The target was a DNA-binding protein from Haemophilus parahaemolyticus.

Target sequence: MKKWLVTFLLFFSVSALGLESKIISENEVSAYLYHDVTVCGLVKQVKSTAKATYFNLGGIYPNQKVTFLIWAENRLPFLNKFGNLNMLQNKYLCAKGYVSEYKGKPQIVLTATDLLRFTK

Starting nanobody, numbered sequentially along the chain: EVQLVESGGGLVQPGGSLRLSCAASGRTSSLSIVGWFRQAPGQEREFVALIYLNSGATDYSDSAKGRFTISRDNAKNTVYLQMNSLKPEDTGVYFCAATSTDRTDVPYWGQGTQVTVSS

In silico complex, binder last:
Amino acid sequence: MKKWLVTFLLFFSVSALGLESKIISENEVSAYLYHDVTVCGLVKQVKSTAKATYFNLGGIYPNQKVTFLIWAENRLPFLNKFGNLNMLQNKYLCAKGYVSEYKGKPQIVLTATDLLRFTK
Amino acid sequence: EVQLVESGGGLVQPGGSLRLSCAASGRTSSLSIVGWFRQAPGQEREFVALIYLNSGATDYSDSAKGRFTISRDNAKNTVYLQMNSLKPEDTGVYFCAATSTDRTDVPYWGQGTQVTVSS
Repeated sequence: MKKWLVTFLLFFSVSALGLESKIISENEVSAYLYHDVTVCGLVKQVKSTAKATYFNLGGIYPNQKVTFLIWAENRLPFLNKFGNLNMLQNKYLCAKGYVSEYKGKPQIVLTATDLLRFTK
Repeated sequence: EVQLVESGGGLVQPGGSLRLSCAASGRTSSLSIVGWFRQAPGQEREFVALIYLNSGATDYSDSAKGRFTISRDNAKNTVYLQMNSLKPEDTGVYFCAATSTDRTDVPYWGQGTQVTVSS
């Protein structure tokens, strides 16, 4: 009983719940709606507008499987770090964040530059 | 078609203050976001602060929070960076950058102004 209780308590350490972001492809994103994940894949299309820059994976609009979105308010630091964001078309990128849904399509909104990286 | 000119850099002792100005000229009515970036020798250029010209909303790097204030005067087409409690690690060239509603993917850059913080 005493040895069993000590062993059992050690298995419930809060620090053992240190979860890193799960890495998934664009083909898996629909299963992770409303979860924090890292999505990696080929950027098929980049579109920059006055309101936002959109990175579409798994297809071009309106057939993309997921969009990485940078609102215009957050865009200038990304332009500094990555250069012209349109040149990221046909690059493999990873985005870390919460998978939300807009008009039936998964998206990840990027608010800081460390949430977007090249694969590797 | 937009030109940005920084001014107000100089030599200052630790704990001192400087106010940088970024004056915009040309087709300034389409400017939307103006920011400050800095670069020390041998370092990558890093974000310092930005402001939305229409709403006045701001954002700061961790190193700038609590010490630096970005502000605007839309009538003068000028953005300011008030830098207080300056430290030697704030030394570098400070660049103004901007995006516009009709050129969203390539910033306009100023030439930079030198800030040196040393005893």

All structures and outcomes here were computed, not measured, with each effect judged by comparing predicted interfaces.

## Leu50→Tyr

Leu50, in the nanobody's CDR2, packed against the target's Pro77. With tyrosine there, the variant scored far below the starting design, which remained the reference. No reliable binding pose emerged, possibly because a broad, rigid ring was hard to fit against the target's helix.

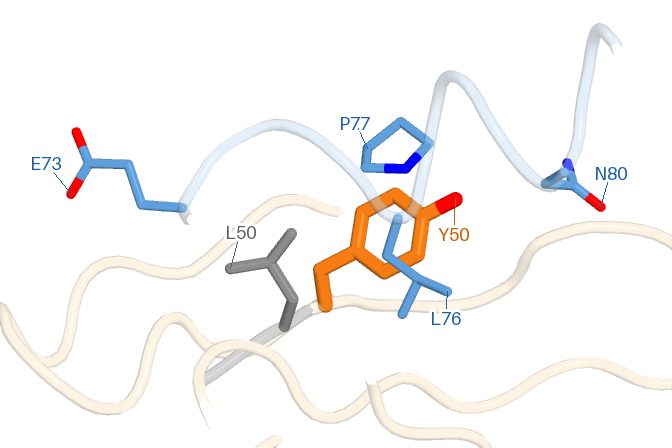
Leu50→Tyr, with the old side chain in gray, the new one in orange, and target residues Glu73, Leu76, Pro77 and Asn80 in blue. The close-ups each come from a single predicted structure, whose polar contacts are dashed; the text follows the consensus of the predictions, so the two can differ.

## Pro107→Ala

Pro107 in CDR3 rested on the target's Leu76 and Leu79. Swapping it for alanine left the variant about level with the reference, so proline stayed. Ala107 packed only on Leu79, and the binder's Tyr52 stopped packing on target Ala72. Meanwhile, binder Thr99 settled against Leu76, and binder Thr104 gained packing and a backbone hydrogen bond at target Ser48. These gains may have offset the losses.

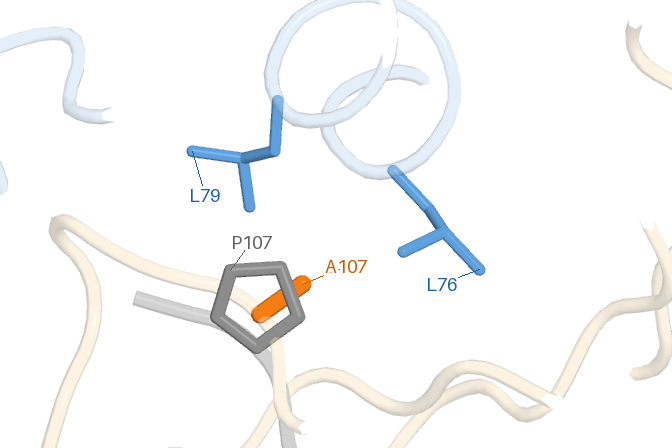
Pro107→Ala beside target Leu76 and Leu79.

## Gly35→Ile

Gly35 in CDR1 only grazed the target's Leu76. Isoleucine at this position made a far poorer predicted binder, with no dependable pose. Although a hydrophobic side chain might seem a natural partner for leucine, glycine's lack of one may have been what left room for Leu76.

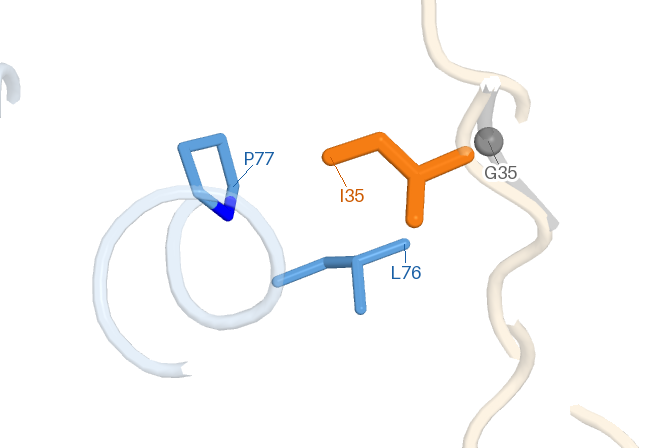
Gly35→Ile laid onto the reference pose, with target Leu76 and Pro77.

## Ile33→Val

Ile33, also in CDR1, packed on the target's Leu76. Shortening it to valine gave a variant that scored far above the reference and took its place.

Val33 kept the Leu76 contact and added packing on target Glu73, while the binder's Asp105 gained a hydrogen bond to target Ser48. There were losses too: binder Tyr52 no longer packed on target Ala72, and binder Thr104 gave up its packing on target Thr49 and its backbone hydrogen bond to target Arg75. Valine keeps isoleucine's branched, nonpolar character with one less carbon, which probably let the helix settle more comfortably against the nanobody.

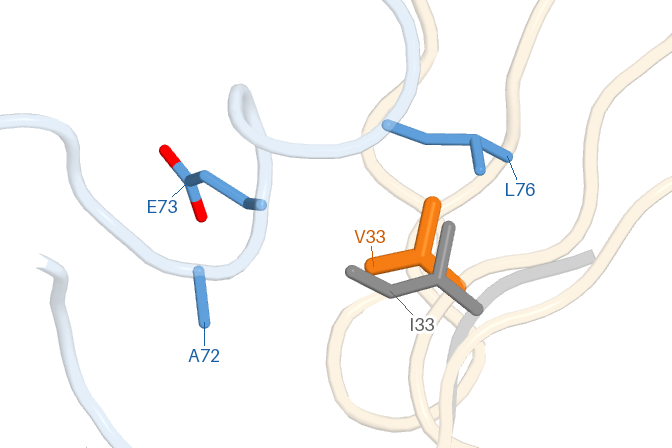
Ile33→Val beside target Ala72, Glu73 and Leu76.

## Thr104→Pro

In the new reference, Thr104 of CDR3 lay against the target's Arg75. The proline variant scored below that reference. It adopted a different pose, in which Pro104 merely brushed target Pro77. Proline restricts the backbone and removes its amide hydrogen, so it may have disturbed the loop's shape.

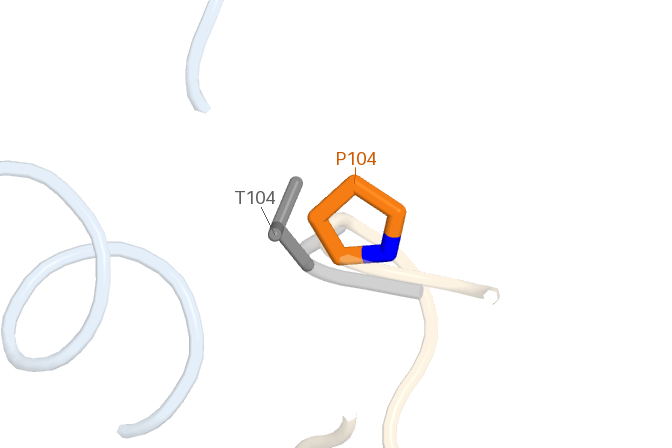
Thr104→Pro, with the old binder laid onto the new pose and no target residue close enough to draw.

## Tyr52→Arg

The ring of Tyr52 in CDR2 packed on the target's Glu73. Replacing it with arginine produced a poorer predicted binder. The pose changed, and Arg52 hydrogen-bonded to the backbone of target Leu79 instead of pairing with the glutamate. The flat ring may have helped position the nanobody in a way the flexible chain could not.

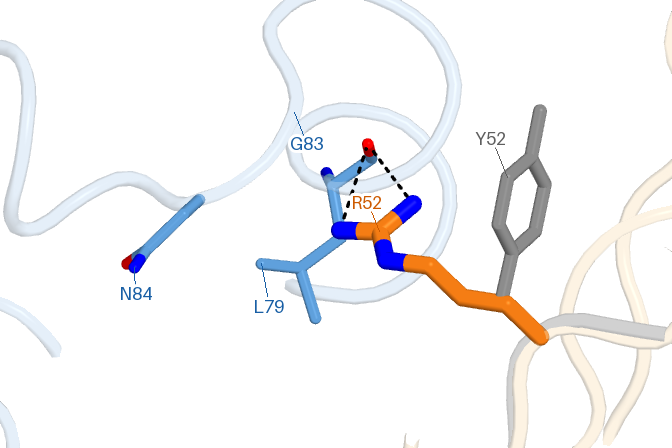
Tyr52→Arg, with the old binder laid onto the new pose near target Leu79, Gly83 and Asn84.

## Asp105→Pro

Asp105 in CDR3 formed hydrogen bonds with the target's Ser48 and Asn86. With proline in its place, the variant fell far below the reference. The nanobody docked differently, leaving Pro105 in faint contact with target Pro77, Thr111, Ala112 and Thr113. Proline's side chain cannot make hydrogen bonds, so the loop probably lost an anchor.

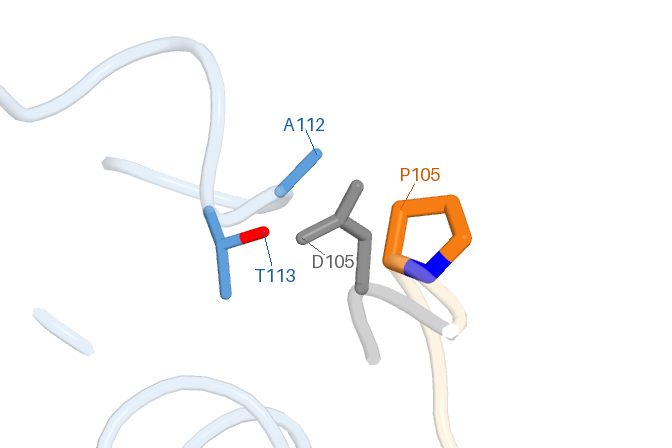
Asp105→Pro, with the old binder laid onto the new pose near target Ala112 and Thr113.

## Asp105→Leu

Leucine was then tried in place of the same aspartate, the partner of target Ser48 and Asn86. This was a much poorer predicted binder, and its placement on the target was uncertain. Leucine resembles aspartate in shape but is nonpolar, suggesting that the hydrogen bonds mattered more than filling the space.

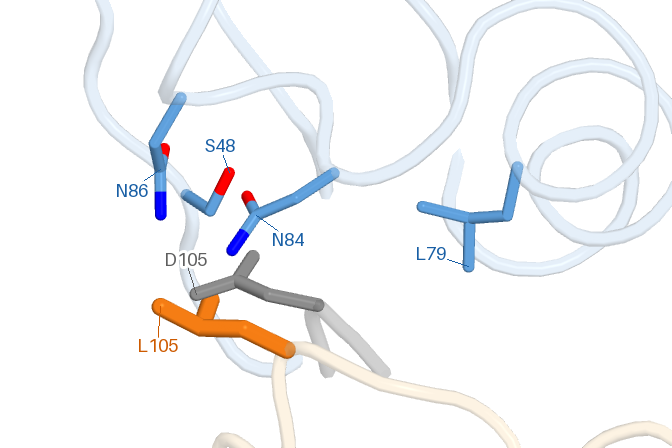
Asp105→Leu laid onto the reference pose, with target Ser48, Leu79, Asn84 and Asn86.

## Val33→Arg

Val33 sat against the target's Glu73 and Leu76. Mutating it to arginine sent the variant far below the reference, without a credible pose. Despite the nearby glutamate, a long charged chain was probably too much for a site where even isoleucine had fared worse than valine.

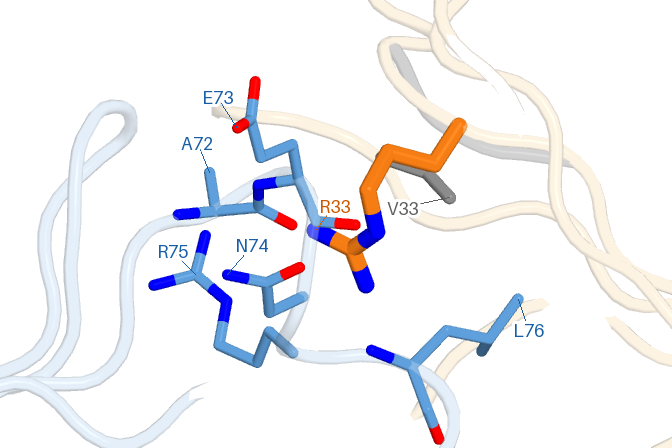
Val33→Arg laid onto the reference pose, with target residues Ala72 through Leu76.

## Leu50→Val

The binder's Leu50, still packed on target Pro77, was trimmed to valine. The variant scored about the same as the reference and was not carried forward. Val50 made only glancing contact with target Glu73 and Leu76, and binder Thr101 lost its packing on target Ala50. Leucine's contact with Pro77 apparently contributed little.

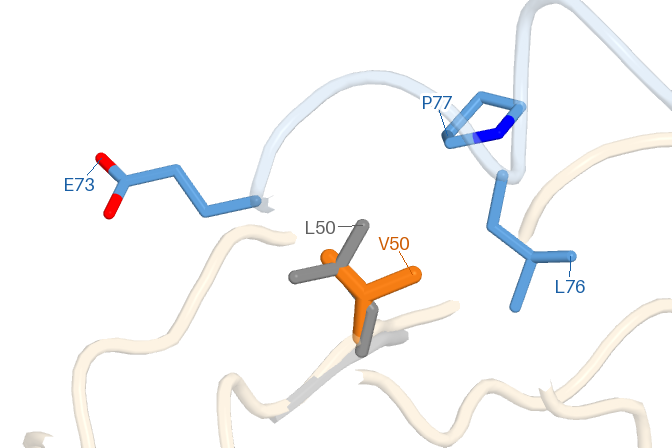
Leu50→Val beside target Glu73, Leu76 and Pro77.

## Ala97→Met

Ala97, at the base of CDR3, packed on the target's Leu76. Methionine here gave a far poorer predicted binder that could not be placed with confidence. Alanine's methyl group already reached the leucine, so a longer side chain probably competed with it for space.

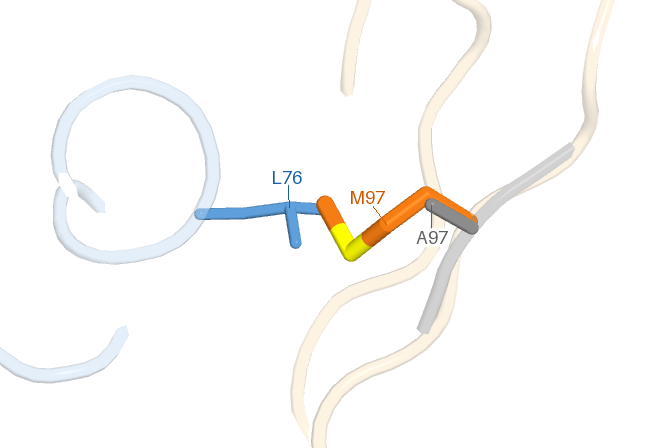
Ala97→Met laid onto the reference pose, with target Leu76.

## Gly35→Arg

The binder's Gly35, at the edge of contact with target Leu76, was changed to arginine. The result scored far below the reference, and no convincing pose was found. As with isoleucine, added bulk was a likely cause, here compounded by a charge beside a hydrophobic residue.

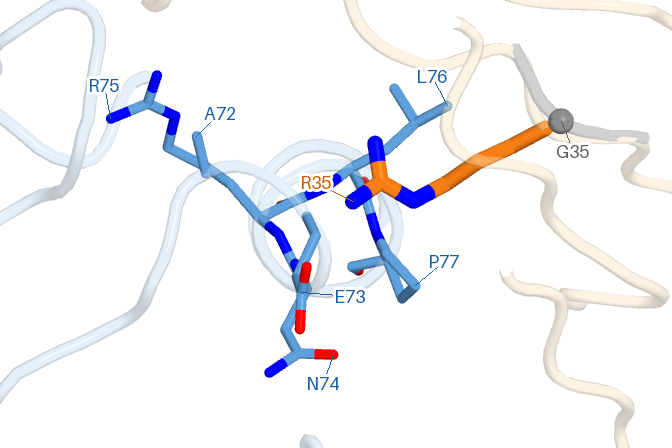
Gly35→Arg laid onto the reference pose, with target residues Ala72 through Pro77.

## Pro107→Arg

Arginine next replaced the binder's Pro107, which lay against target Leu76 and Leu79. This variant was a much poorer predicted binder. In its altered pose, Arg107 hydrogen-bonded to target Asn74 and packed on Asn74 and Pro77. Since alanine had been tolerated in the starting design, the trouble was probably arginine's size and charge beside the leucines, more than the loss of proline.

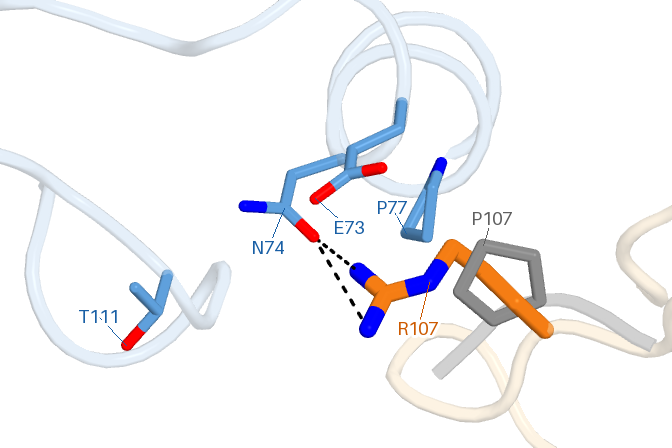
Pro107→Arg, with the old binder laid onto the new pose near target Glu73, Asn74, Pro77 and Thr111.

## Asp105→Tyr

The binder's Asp105, hydrogen-bonded to target Ser48 and Asn86, was exchanged for tyrosine. The variant landed far below the reference and had no reliable pose. Tyrosine can form hydrogen bonds, but its hydroxyl sits at the far end of a large ring and presumably could not stand in for a compact carboxylate.

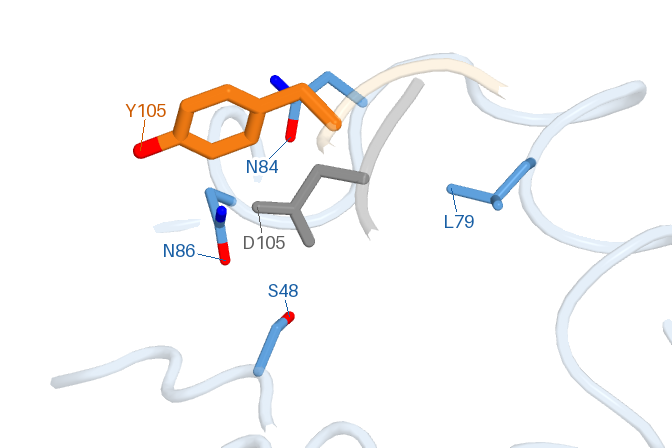
Asp105→Tyr laid onto the reference pose, with target Ser48, Leu79, Asn84 and Asn86.

## Thr99→Tyr

Thr99 in CDR3 lightly touched the target's Leu76 and Leu79. Putting tyrosine there made a far poorer predicted binder, with no well-defined pose. The light contact evidently did not mean there was room for a rigid aromatic ring.

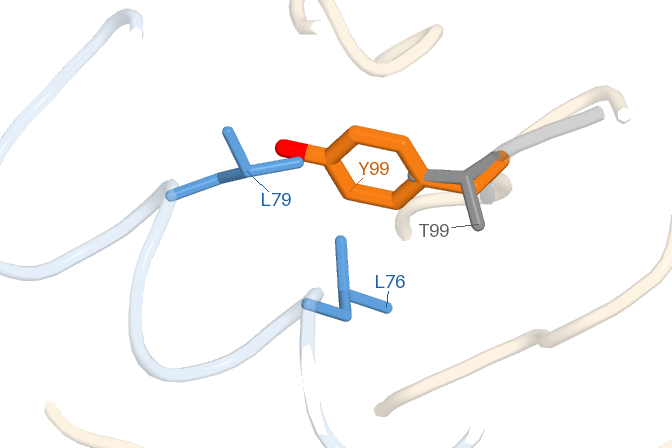
Thr99→Tyr laid onto the reference pose, with target Leu76 and Leu79.

## Gly35→Asp

Aspartate was substituted for the binder's Gly35, which just reached target Leu76. This variant scored far below the reference, and its pose was unresolved. Nonpolar, positive and negative side chains had now all fared badly here, pointing to lack of space as the shared problem.

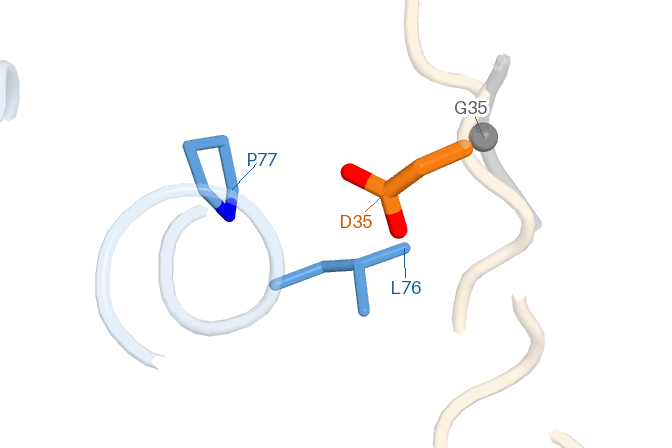
Gly35→Asp laid onto the reference pose, with target Leu76 and Pro77.

## Thr104→Val

The binder's Thr104, packed on target Arg75, was mutated to valine. The variant was a better predicted binder and became the reference, now carrying Val33 and Val104.

Val104 kept the Arg75 contact and also packed on the target's Ser48 and Thr49, though binder Thr101 lost its packing on target Ala50. Valine has nearly the shape of threonine, with a methyl in place of the hydroxyl. It probably preserved the loop, as proline may not have, while offering a better packing surface to the target's strand and the aliphatic part of Arg75.

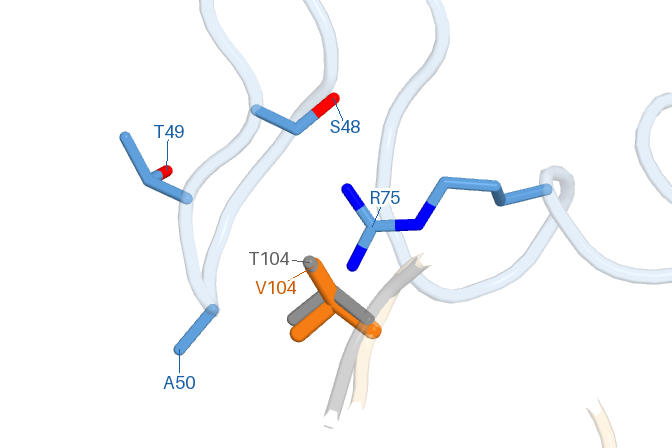
Thr104→Val beside target Ser48, Thr49, Ala50 and Arg75.

## Thr99→Glu

Glutamate replaced the binder's Thr99, which skimmed target Leu76 and Leu79. The variant scored on a par with the reference, so threonine was kept. Glu99 packed on target Arg75 and formed a salt bridge with it, and binder Thr101 regained its contact with target Ala50. The flexible chain fitted where tyrosine apparently had not, but the new contacts do not explain why there was no gain. The cost of stripping water from the charges may have cancelled the benefit.

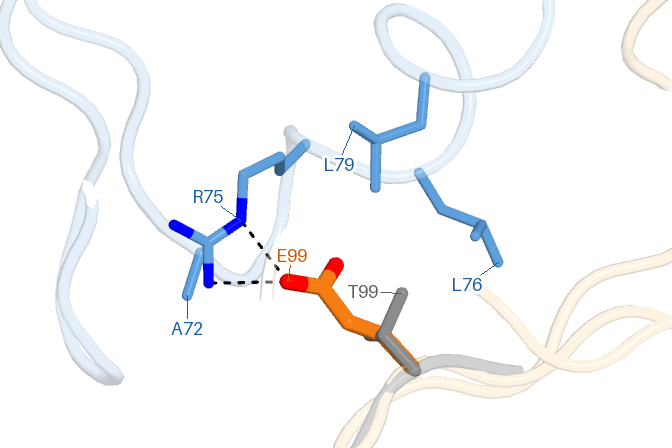
Thr99→Glu beside target Ala72, Arg75, Leu76 and Leu79.

## Leu50→Arg

The binder's Leu50, resting on target Pro77, was changed to arginine. This variant scored above the reference and replaced it.

Arg50 packed on the target's Glu73, formed a salt bridge with it and hydrogen-bonded to its backbone, while also making a hydrogen bond to target Asn74. Arginine's reach and flexibility likely let it trade a dispensable nonpolar contact for polar ones that neither short valine nor rigid tyrosine could supply.

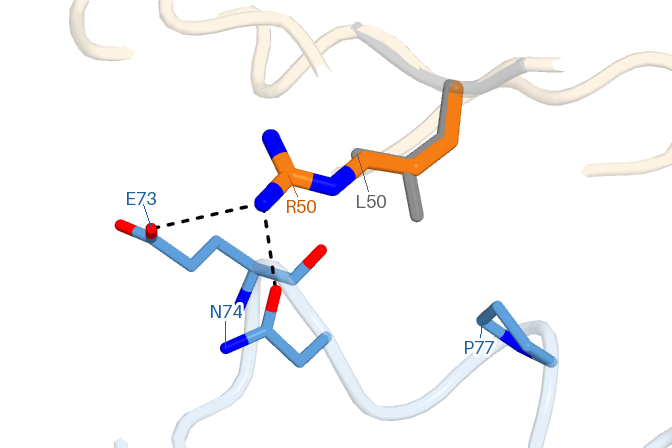
Leu50→Arg beside target Glu73, Asn74 and Pro77.

## The resulting design

The best design combined Ile33→Val, Thr104→Val and Leu50→Arg. It was a far better predicted binder than the starting nanobody, and its interface was modelled with confidence.

Final sequence: EVQLVESGGGLVQPGGSLRLSCAASGRTSSLSVVGWFRQAPGQEREFVARIYLNSGATDYSDSAKGRFTISRDNAKNTVYLQMNSLKPEDTGVYFCAATSTDRVDVPYWGQGTQVTVSS

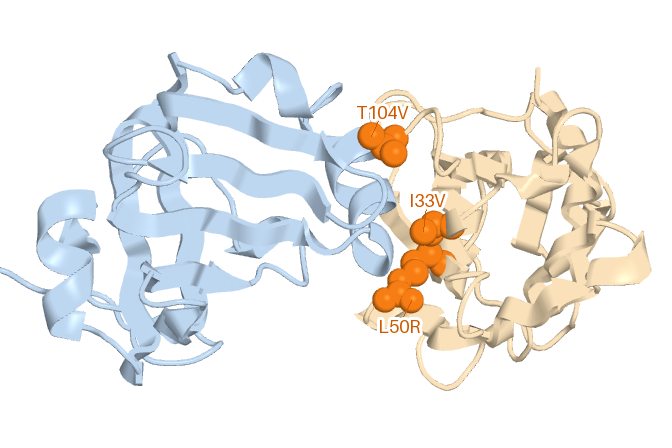
The whole final complex, with the target in pale blue, the binder in pale orange and the mutated side chains as orange spheres.

## What this target wants

The predictions favored a close, largely nonpolar fit around the target's Leu76 and Leu79. On the binder, that meant valine at 33, glycine at 35, alanine at 97, and proline or alanine at 107. Framework residues completed the modelled interface, although none was varied: Phe37 packed on target Leu76, Pro77 and Asn80, Phe47 on Pro77, and Trp109 on Asn80, to which Arg45 hydrogen-bonded.

Around this core, the predictions favored binder Arg50 for the target's Glu73 and Asn74, with Tyr52 also lying on Glu73. In CDR3, they favored Val104 against target Ser48, Thr49 and Arg75, and Asp105 for its hydrogen bonds to target Ser48 and Asn86.

They disfavored extra bulk at binder positions 33, 35, 97 and 107, tyrosine at 50 or 99, proline at 104, and every replacement tried for Tyr52 or Asp105. A nearby opposite charge was not enough to make a mutation pay: of the arginines introduced near target Glu73, only the one at position 50 improved predicted binding.